# Designing an antibody against a Xanthomonas peptidoglycan-binding domain

The target is a peptidoglycan-binding domain-containing protein from Xanthomonas sp. MUS 060: MTAHPLEPGDRSVAVQSLQQHLQAIGATDHDGKAIRDDKHYGPRTQQAVENFQRWAGREPTGIADPGTLEALQTHAQFAARQKTQDLATDRPPFGRPS

The starting Fv, with heavy chain (HC) and light chain (LC) each numbered sequentially: VH: EVKLEESGGGLVQAGGSMKLSCVASGFTFSYYFMNWVRQSPEKGLEWVAEIRSKLLNYATHYAESVKGRFSISRDDSRSTVYLQMNNLRAEDTGIYYCTRGPYYPNSGRFYWGQGTSVTVSS VL: DIVLTQSPASLAVSPGQRATISCRPSESLSKSGRLGFNWFQQKPGQPPKLLIYAASKLESGVPARFTGSGSGTDFSLNIHPMEEDDIAMYFCQQKNYYSWTFGGGTKLEIK

Co-folded model of the target and the binder:
């Protein structure tokens, strides 16, 4: 990965990797819709990056700077591990089985 | 099964102090933000404090009504979150719930404990 | 701080009919603010339980008769068909970046 930021308008495999990390943490656009990994840094990808940055206590620029990319990769790794554990042990919050 | 069990409530005089505990089980505690929310007939549900996960450096946030008087902390080795309450006031009376939110915002799996009752007498 | 105004405070609905609960934030919520908008159910003697998150997404295990909708300053929880098991208090909540606010609650009963 280069040290260069990814930003709105970019089209690349690096953008696809960013989108896959956003998908792994369940990040969405501002309408709550899942983003696609279509290699296009469009408005939905920008909104998901802003949402991640705000959540992570970073300036919500919507630009995937190197620090944002590193933080996102780290959180995606934990999220993947946590989802696997939750599927094995977790239960719905309502008390009645369906 | 996710379980959250609060304890440490009771009767306390105004100006006094009290420490609440919440023991968690059924999930990897260190990955989650933890919150305290209180409920009273007069004010309804009121968020009190948040402590973030280890990955977010255990950052803390407080409702303005308790800032400077309450302190949230956690011990990940004991899967326990605490609320230290100082200089208690009558308006702090209520049922205090421990909550576990999602790992990332905008997902479900929002859990509450059964609550512990705090009564502040004048 | 954003104030959430719920209406009505109390509602009685006949079985099989539609119940609608309104929640109005004091300021218009952005699309990102809408993602932090939730609905909770609380039965007597129990803690609240999550029903709807991100304004309209149904929590796992919640019956499909619960529907959340809305944006900006006008949010609603709809229950159709109304069942006896739905007798409870209902609260809206807005979860901001650091803070949470709750509506005053709506008591839902069978008519």
């Amino acid at each position: 990965m280069t040290a260069h930021p990814l930003e709105p308008g970019d089209r690349s495999v690096a953008v696809q990797s960013l989108q896959q990390h956003l998908q792994a943490i369940g990040a969405t656009d501002h309408d709550g819709k899942a983003i696609r990994d279509d290699k296009h840094y469009g408005p939905r990808t920008q909104q998901a990056v802003e949402n991640f940055q705000r959540w992570a206590g970073r300036e919500p620029t919507g630009i995937a700077d190197p620090g944002t990319l590193e933080a996102l990769q780290t959180h995606a790794q934990f999220a993947a591990r946590q989802k696997t554990q939750d599927l094995a042990t977790d239960r719905p919050p309502f008390g009645r089985p369906s | 099964e996710v379980k959250l069990e609060e304890s440490g409530g009771g009767l306390v005089q105004a100006g006094g102090s009290m420490k609440l505990s919440c023991v968690a089980s059924g999930f990897t505690f260190s990955y989650y933000f933890m919150n305290w929310v209180r409920q009273s007939p007069e004010k309804g549900l009121e968020w009190v404090a948040e402590i973030r996960s280890k990955l977010l450096n255990y950052a803390t946030h407080y409702a303005e009504s308790v800032k400077g008087r309450f302190s949230i902390s956690r011990d990940d080795s004991r899967s326990t979150v605490y609320l230290q309450m100082n200089n208690l006031r009558a308006e702090d009376t209520g049922i205090y719930y421990c909550t576990r939110g999602p790992y990332y915002p905008n997902s479900g799996r929002f859990y509450w404990g059964q609550g512990t009752s705090v009564t502040v007498s004048s | 701080d954003i104030v959430l105004t719920q209406s009505p405070a109390s509602l009685a609905v006949s079985p099989g009919q539609r119940a609608t609960i309104s929640c109005r934030p004091s300021e218009s919520l952005s699309k990102s603010g809408r993602l932090g908008f939730n609905w909770f159910q609380q039965k007597p003697g129990q803690p609240p339980k999550l029903l709807i998150y991100a304004a309209s997404k149904l929590e796992s295990g919640v019956p499909a008769r619960f529907t959340g909708s809305g944006s900006g300053t006008d949010f609603s929880l709809n229950i159709h068909p109304m069942e006896e098991d739905d007798i409870a208090m209902y609260f809206c909540q807005q979860k901001n970046y650091y803070s949470w606010t709750f509506g005053g609650g709506t008591k839902l009963e069978i008519k």

All structures and binding effects here are predicted by computation, not measured.

## Design 1: HC Phe33 to Arg

HC Phe33, in CDR-H1, rests against target Trp55. With arginine there, the design is far inferior to the start by the score. No reliable pose emerges, probably because a flexible, charged side chain is a poor substitute for a ring against tryptophan.

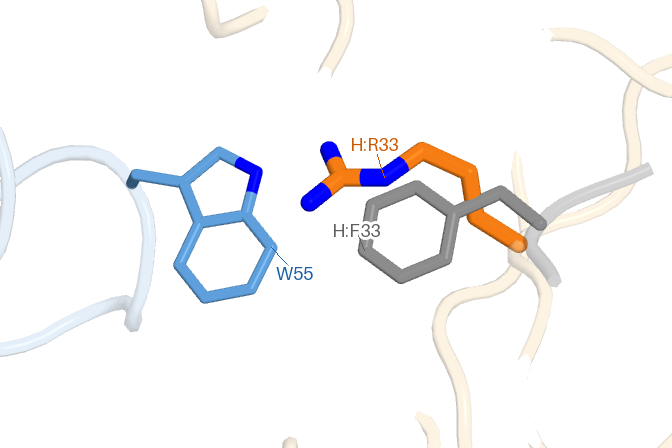
HC Phe33 to Arg beside target Trp55, with the old side chain gray, the new one orange and target residues blue. The close-ups each come from a single predicted structure, whose polar contacts are dashed; the text follows the consensus of the predictions, so the two can differ.

## Design 2: HC Tyr104 to Leu

In CDR-H3, HC Tyr104 lies against target Ile25, Gly26, Ala27, Phe52 and Trp55, and hydrogen-bonds to the Phe52 backbone. The predicted effect of leucine is negative, and the binding mode becomes uncertain. Leucine stays hydrophobic but presumably lacks the reach and hydroxyl this site calls for.

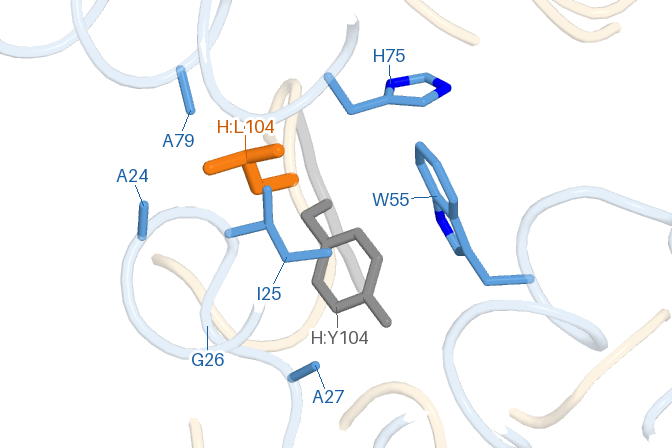
HC Tyr104 to Leu near target Ile25, Gly26, Ala27 and Trp55.

## Design 3: HC Arg109 to Asn

HC Arg109, also in CDR-H3, touches target Asp86 and forms a salt bridge with Asp90. Asparagine comes out behind in the prediction, with no dependable pose. The lost charge pair might matter in this design, or asparagine itself may suit the loop poorly.

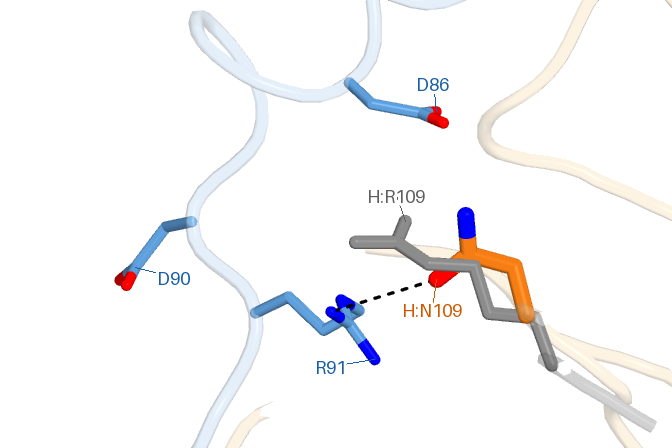
HC Arg109 to Asn with target Asp86, Asp90 and Arg91.

## Design 4: HC Tyr104 to Met

This mutation replaces the tyrosine that spans target Ile25 to Ala27, Phe52 and Trp55. The predicted effect is strongly negative, and the complex cannot be modelled with confidence. Methionine is long and adaptable, but likely cannot stand in for a flat ring with a hydrogen-bonding tip.

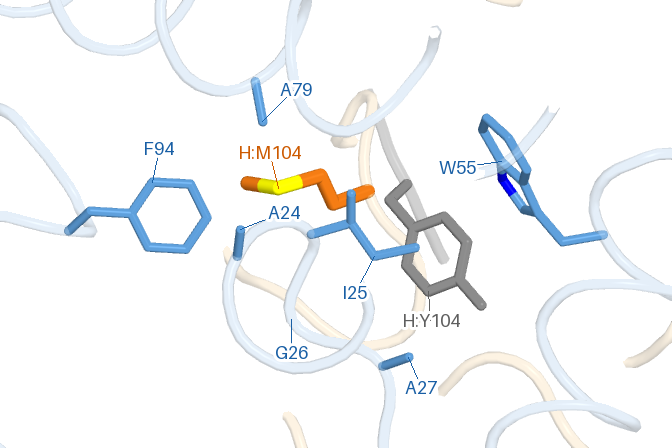
HC Tyr104 to Met near target Ile25, Gly26, Ala27 and Trp55.

## Design 5: HC Tyr103 to Arg

HC Tyr103, in CDR-H3, sits on a target helix at His75, Phe78 and Ala79. By the score, arginine is inferior. No trustworthy pose results; a plausible reason is the cost of burying a charge on this largely nonpolar patch.

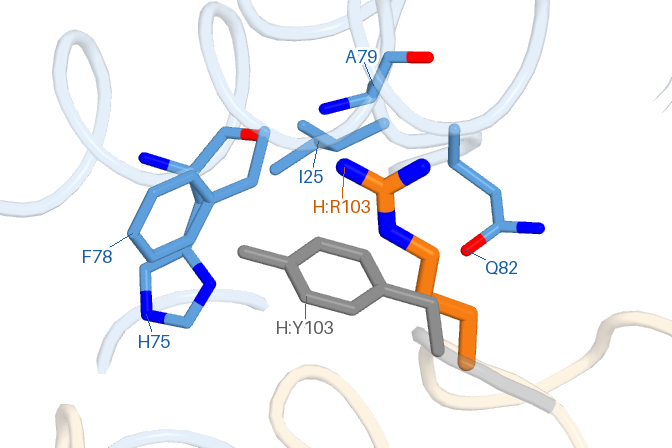
HC Tyr103 to Arg beside target His75, Phe78, Ala79 and Gln82.

## Design 6: HC Phe110 to Trp

HC Phe110 belongs to CDR-H3 but has no lasting contact with the target. Tryptophan comes out ahead in the prediction, making this the best design so far. It has no lasting target contact either, so the interface does not explain the gain. The larger ring may support the loop from within the antibody.

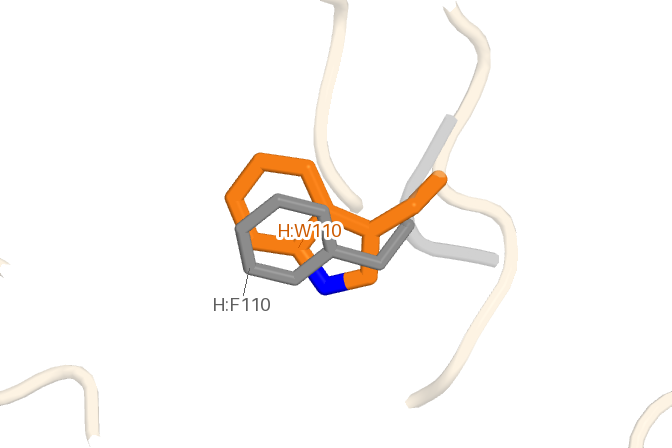
HC Phe110 to Trp, with no target residue close enough to draw.

## Design 7: LC Leu35 to Phe

LC Leu35, in CDR-L1, only grazes target Thr28, Asp29, His30 and Gly32. Phenylalanine falls far behind the best design so far in the prediction and leaves the pose unresolved. Such light contacts hardly explain this, though a rigid ring could crowd the target loop or neighboring antibody loops.

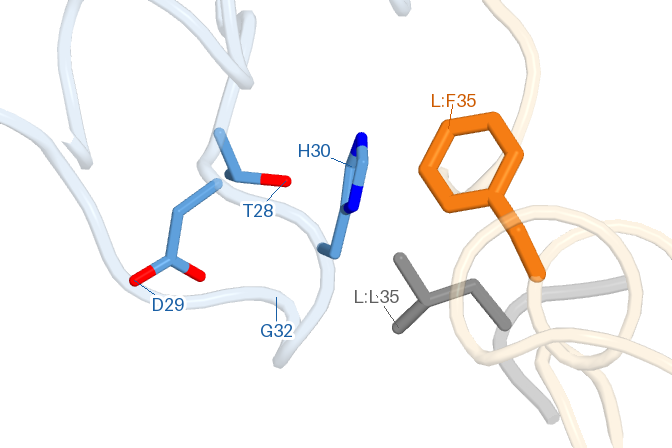
LC Leu35 to Phe near target Thr28, Asp29, His30 and Gly32.

## Design 8: HC Leu56 to Phe and HC Arg109 to Asn

HC Leu56, in CDR-H2, contacts target Trp55, Ala56 and His75, while HC Arg109 now leans on Asp86. Together, the mutations have a large negative predicted effect and yield no reliable pose. Asparagine was unfavorable alone in design 3 and may contribute, but the phenylalanine's role cannot be separated out.

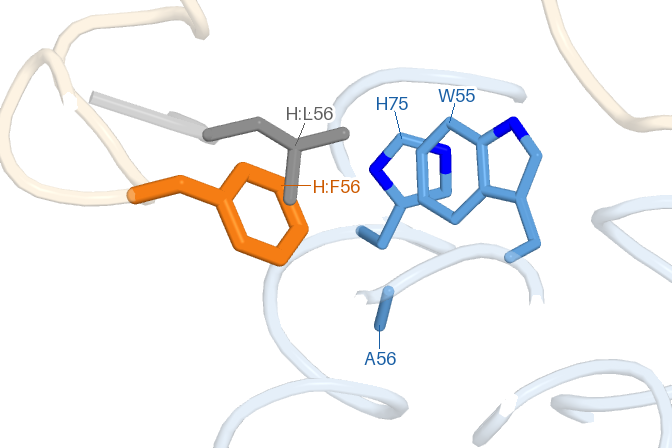
HC Leu56 to Phe, one of the two mutations, with target Trp55, Ala56 and His75.

## Design 9: HC Pro105 to Asn

HC Pro105, in CDR-H3, presses against target Trp55. The asparagine variant is inferior by the score.

The pose shifts, and HC Asn105 touches target Gly26 instead. HC Tyr31 gains contact with target Arg81, HC Tyr103 makes a backbone hydrogen bond to target Gln82, and HC Asn106 bonds backbone to backbone with target Ile25. These additions apparently cannot repay the loss of proline's rigidity and its cover over Trp55.

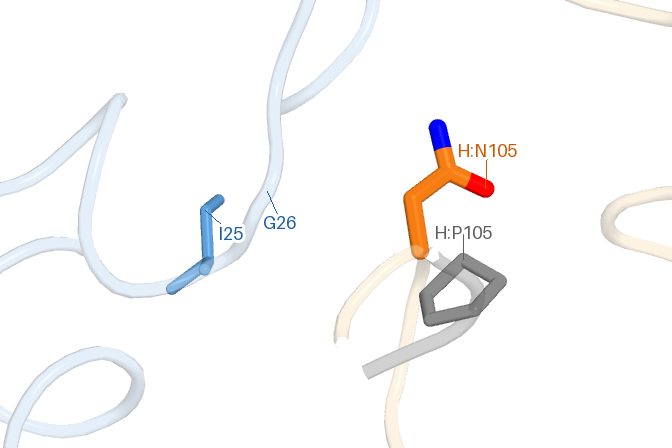
HC Pro105 to Asn near target Ile25 and Gly26, with the old binder laid onto the new pose.

## Design 10: HC Tyr103 to Leu and HC Ser107 to Gln

At this stage HC Tyr103 touches target Trp55, Phe78 and Ala79 and hydrogen-bonds to His75. HC Ser107, further along CDR-H3, makes no persistent target contact. The pair is far superior by the score, and both mutations join HC Trp110 in the best design so far.

HC Leu103 nestles against target His75, Ala79 and Gln82, with a backbone hydrogen bond to His75. HC Gln107 hydrogen-bonds to the target Ile25 backbone, and HC Tyr31 picks up target Arg81. Leucine may fit the helix more snugly while glutamine spans a gap too wide for serine, but neither can be credited alone.

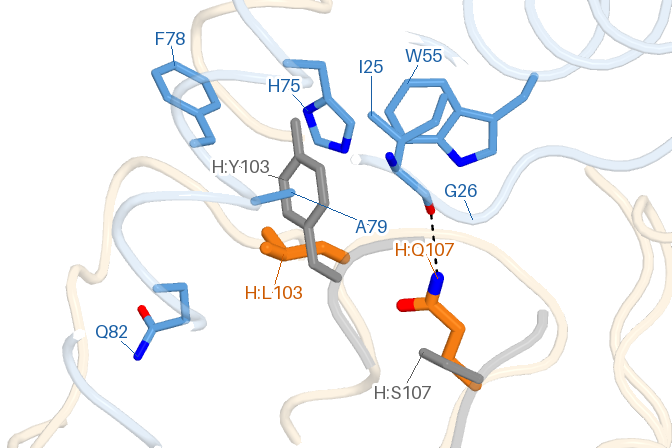
HC Tyr103 to Leu and HC Ser107 to Gln with target Ile25, His75, Phe78, Ala79 and Gln82.

## Design 11: HC Leu55 to Ile and HC Leu56 to Tyr

In CDR-H2, HC Leu55 covers target Thr74, His75 and Phe78, and HC Leu56 meets Trp55 and Ala56. The double mutant comes out behind in the prediction.

The pose moves. HC Ile55 keeps only target Thr74, while HC Tyr56 leaves Trp55, touching Ala56 and His75 and hydrogen-bonding to the latter. HC Arg52 and Asn106 gain hydrogen bonds to the target backbone at Ala56 and Gly26, respectively. However, HC Leu103 trades target His75 and Gln82 packing for Phe78, and HC Tyr104 loses its bond to target Phe52. The disrupted packing and lost bond likely outweigh the gains, and either mutation could be responsible.

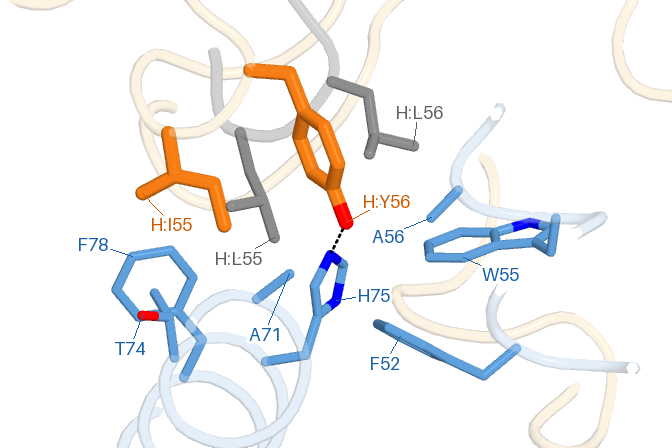
HC Leu55 to Ile and HC Leu56 to Tyr among target Trp55, Ala56, Thr74, His75 and Phe78.

## Design 12: HC Leu56 to Phe

Here the leucine touching target Trp55 and Ala56 changes alone. The predicted effect is positive, so this becomes the best design so far.

HC Phe56 retains both contacts and adds target His75, while target Gln82 packing passes from HC Leu103 to HC Tyr31. The ring seems to bridge the two target helices better than leucine. Design 8 had this mutation too, but with HC Asn109 and before the changes at HC 103 and 107, so context evidently matters.

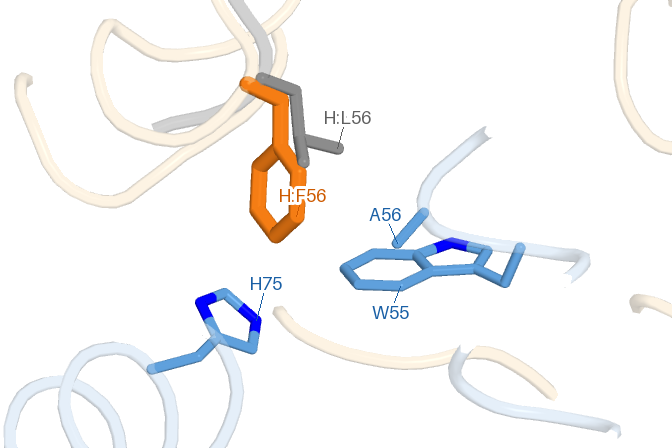
HC Leu56 to Phe beside target Trp55, Ala56 and His75.

## Design 13: LC Ser32 to Ala

LC Ser32, in CDR-L1, just brushes target Arg54. Alanine is about level by the score, and serine stays. LC Ala32 touches target His30 instead, suggesting that one small edge contact is as useful as another and the hydroxyl adds little.

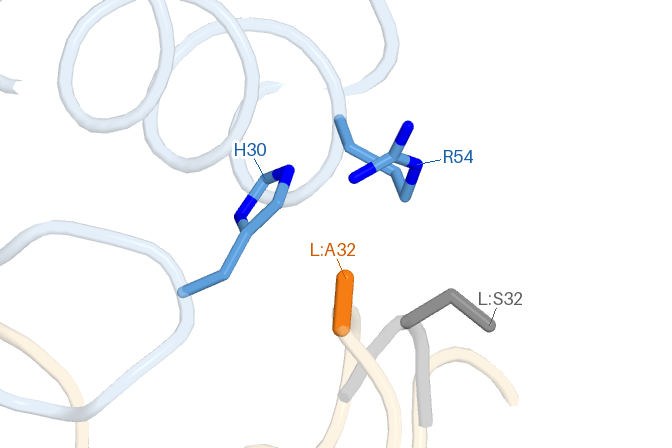
LC Ser32 to Ala near target His30 and Arg54.

## Design 14: HC Arg109 to Ser

HC Arg109 now forms a salt bridge with target Asp86. The predicted effect of serine is roughly neutral, and arginine is retained. Serine makes no sustained target contact, so the salt bridge appears dispensable here, perhaps because water competes for both charges. The earlier asparagine results may therefore reflect asparagine itself or the different background.

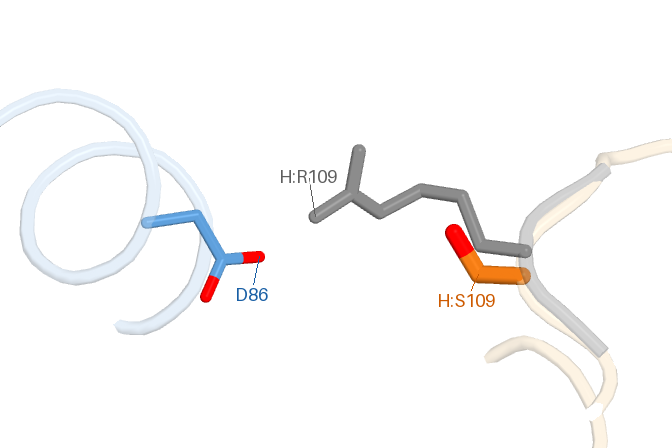
HC Arg109 to Ser beside target Asp86.

## Design 15: HC Tyr104 to Val

HC Tyr104 still contacts target Ile25, Ala27, Phe52 and Trp55 and bonds to the Phe52 backbone. Valine lands far behind in the prediction, without a credible pose. Like leucine and methionine, it offers neither ring nor hydroxyl, which suggests hydrophobicity alone is insufficient.

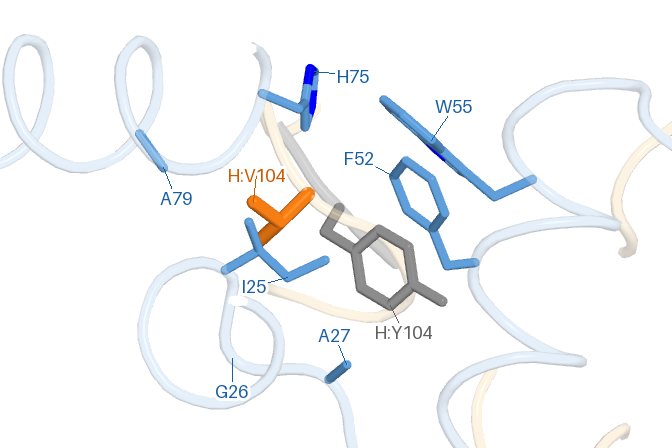
HC Tyr104 to Val with target Ile25, Ala27, Phe52 and Trp55.

## Design 16: HC Leu103 to Val

HC Leu103 lies against target His75 and Ala79, its backbone hydrogen-bonded to His75. The valine variant is greatly inferior by the score, and its placement is uncertain. Shorter and branched next to the backbone, valine may fail to reach the helix or may distort the loop.

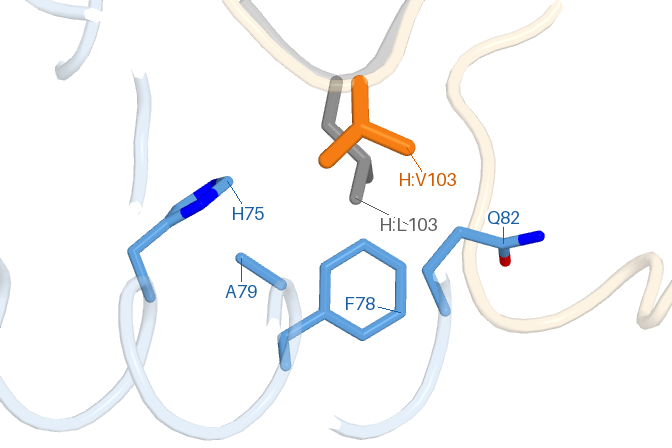
HC Leu103 to Val beside target His75, Phe78, Ala79 and Gln82.

## Design 17: HC Tyr31 to Val and HC Phe56 to Asn

HC Tyr31, in CDR-H1, spreads over target Phe78, Arg81 and Gln82, while HC Phe56 touches Trp55, Ala56 and His75. The combined predicted effect is strongly negative.

In a shifted pose, HC Val31 keeps only target Phe78, and HC Asn56 keeps only target Ala56, hydrogen-bonding to its backbone. HC Tyr104 gains target Gly26, but HC Thr28 loses its backbone bond to target Gln82. Shrinking both aromatic residues probably sacrifices too much packing, though their shares are unknown.

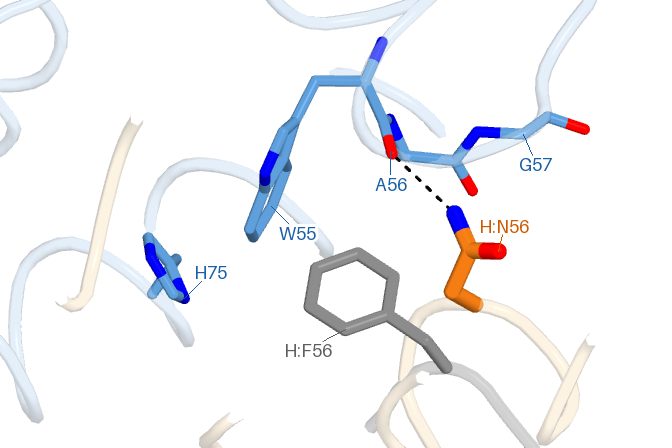
HC Phe56 to Asn, one of the two mutations, with target Trp55, Ala56, Gly57 and His75.

## Design 18: HC Tyr31 to His and HC Phe33 to Leu

These mutations replace the tyrosine on target Phe78, Arg81 and Gln82 and the phenylalanine on Trp55. The design comes out behind in the prediction.

HC His31 touches only target Phe78, HC Leu33 has no stable target contact, and HC Thr28 again loses its bond to target Gln82. HC Tyr32 gains a hydrogen bond to that glutamine, and HC Leu103 adds target Phe78 and Gln82. The smaller side chains seem to leave gaps that these neighbors cannot offset, but neither mutation is isolated.

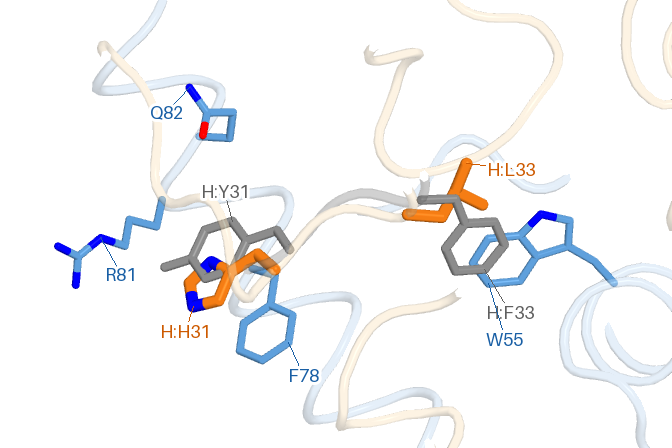
HC Tyr31 to His and HC Phe33 to Leu with target Trp55, Phe78, Arg81 and Gln82.

## The best design and what this target wants

Design 12 is the best overall, with a confidently modelled interface and a large predicted advantage over the start. It carries HC Leu56 to Phe, Tyr103 to Leu, Ser107 to Gln and Phe110 to Trp.

Final sequence: VH: EVKLEESGGGLVQAGGSMKLSCVASGFTFSYYFMNWVRQSPEKGLEWVAEIRSKLFNYATHYAESVKGRFSISRDDSRSTVYLQMNNLRAEDTGIYYCTRGPLYPNQGRWYWGQGTSVTVSS VL: DIVLTQSPASLAVSPGQRATISCRPSESLSKSGRLGFNWFQQKPGQPPKLLIYAASKLESGVPARFTGSGSGTDFSLNIHPMEEDDIAMYFCQQKNYYSWTFGGGTKLEIK

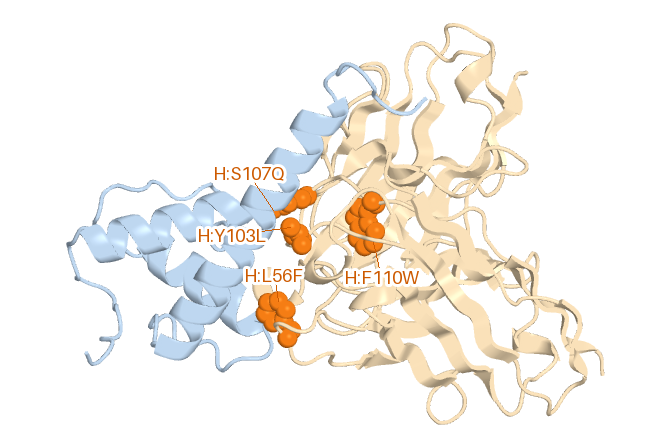
The whole final complex, with the target pale blue, the binder pale orange and side chains that differ from the start as orange spheres.

The predictions favor surrounding target Trp55 with rings and nonpolar side chains: HC Phe33, Phe56, Tyr104 and Pro105, plus LC Leu35 and Tyr97. HC Arg52 adds a hydrogen bond to its backbone. HC Tyr104, which also bonds to the target Phe52 backbone, is preferred to every replacement tried.

Along the target helix from Thr74 to Gln82, they favor leucine at HC 103 together with glutamine at HC 107, which reaches across to target Ile25. HC Leu55 and Tyr31 also cover this helix and look worth keeping, although they were changed only in pairs. Tryptophan at HC 110 helps without lasting target contact, while HC 109 and LC 32 tolerate serine and alanine, respectively.

The predictions argue against arginine at HC 33 or 103, valine at HC 103, aliphatic residues at HC 104, asparagine at HC 105 or 109, and phenylalanine at LC 35. Above all, they favor preserving close packing on target Trp55 and the His75 helix over trading it for extra hydrogen bonds.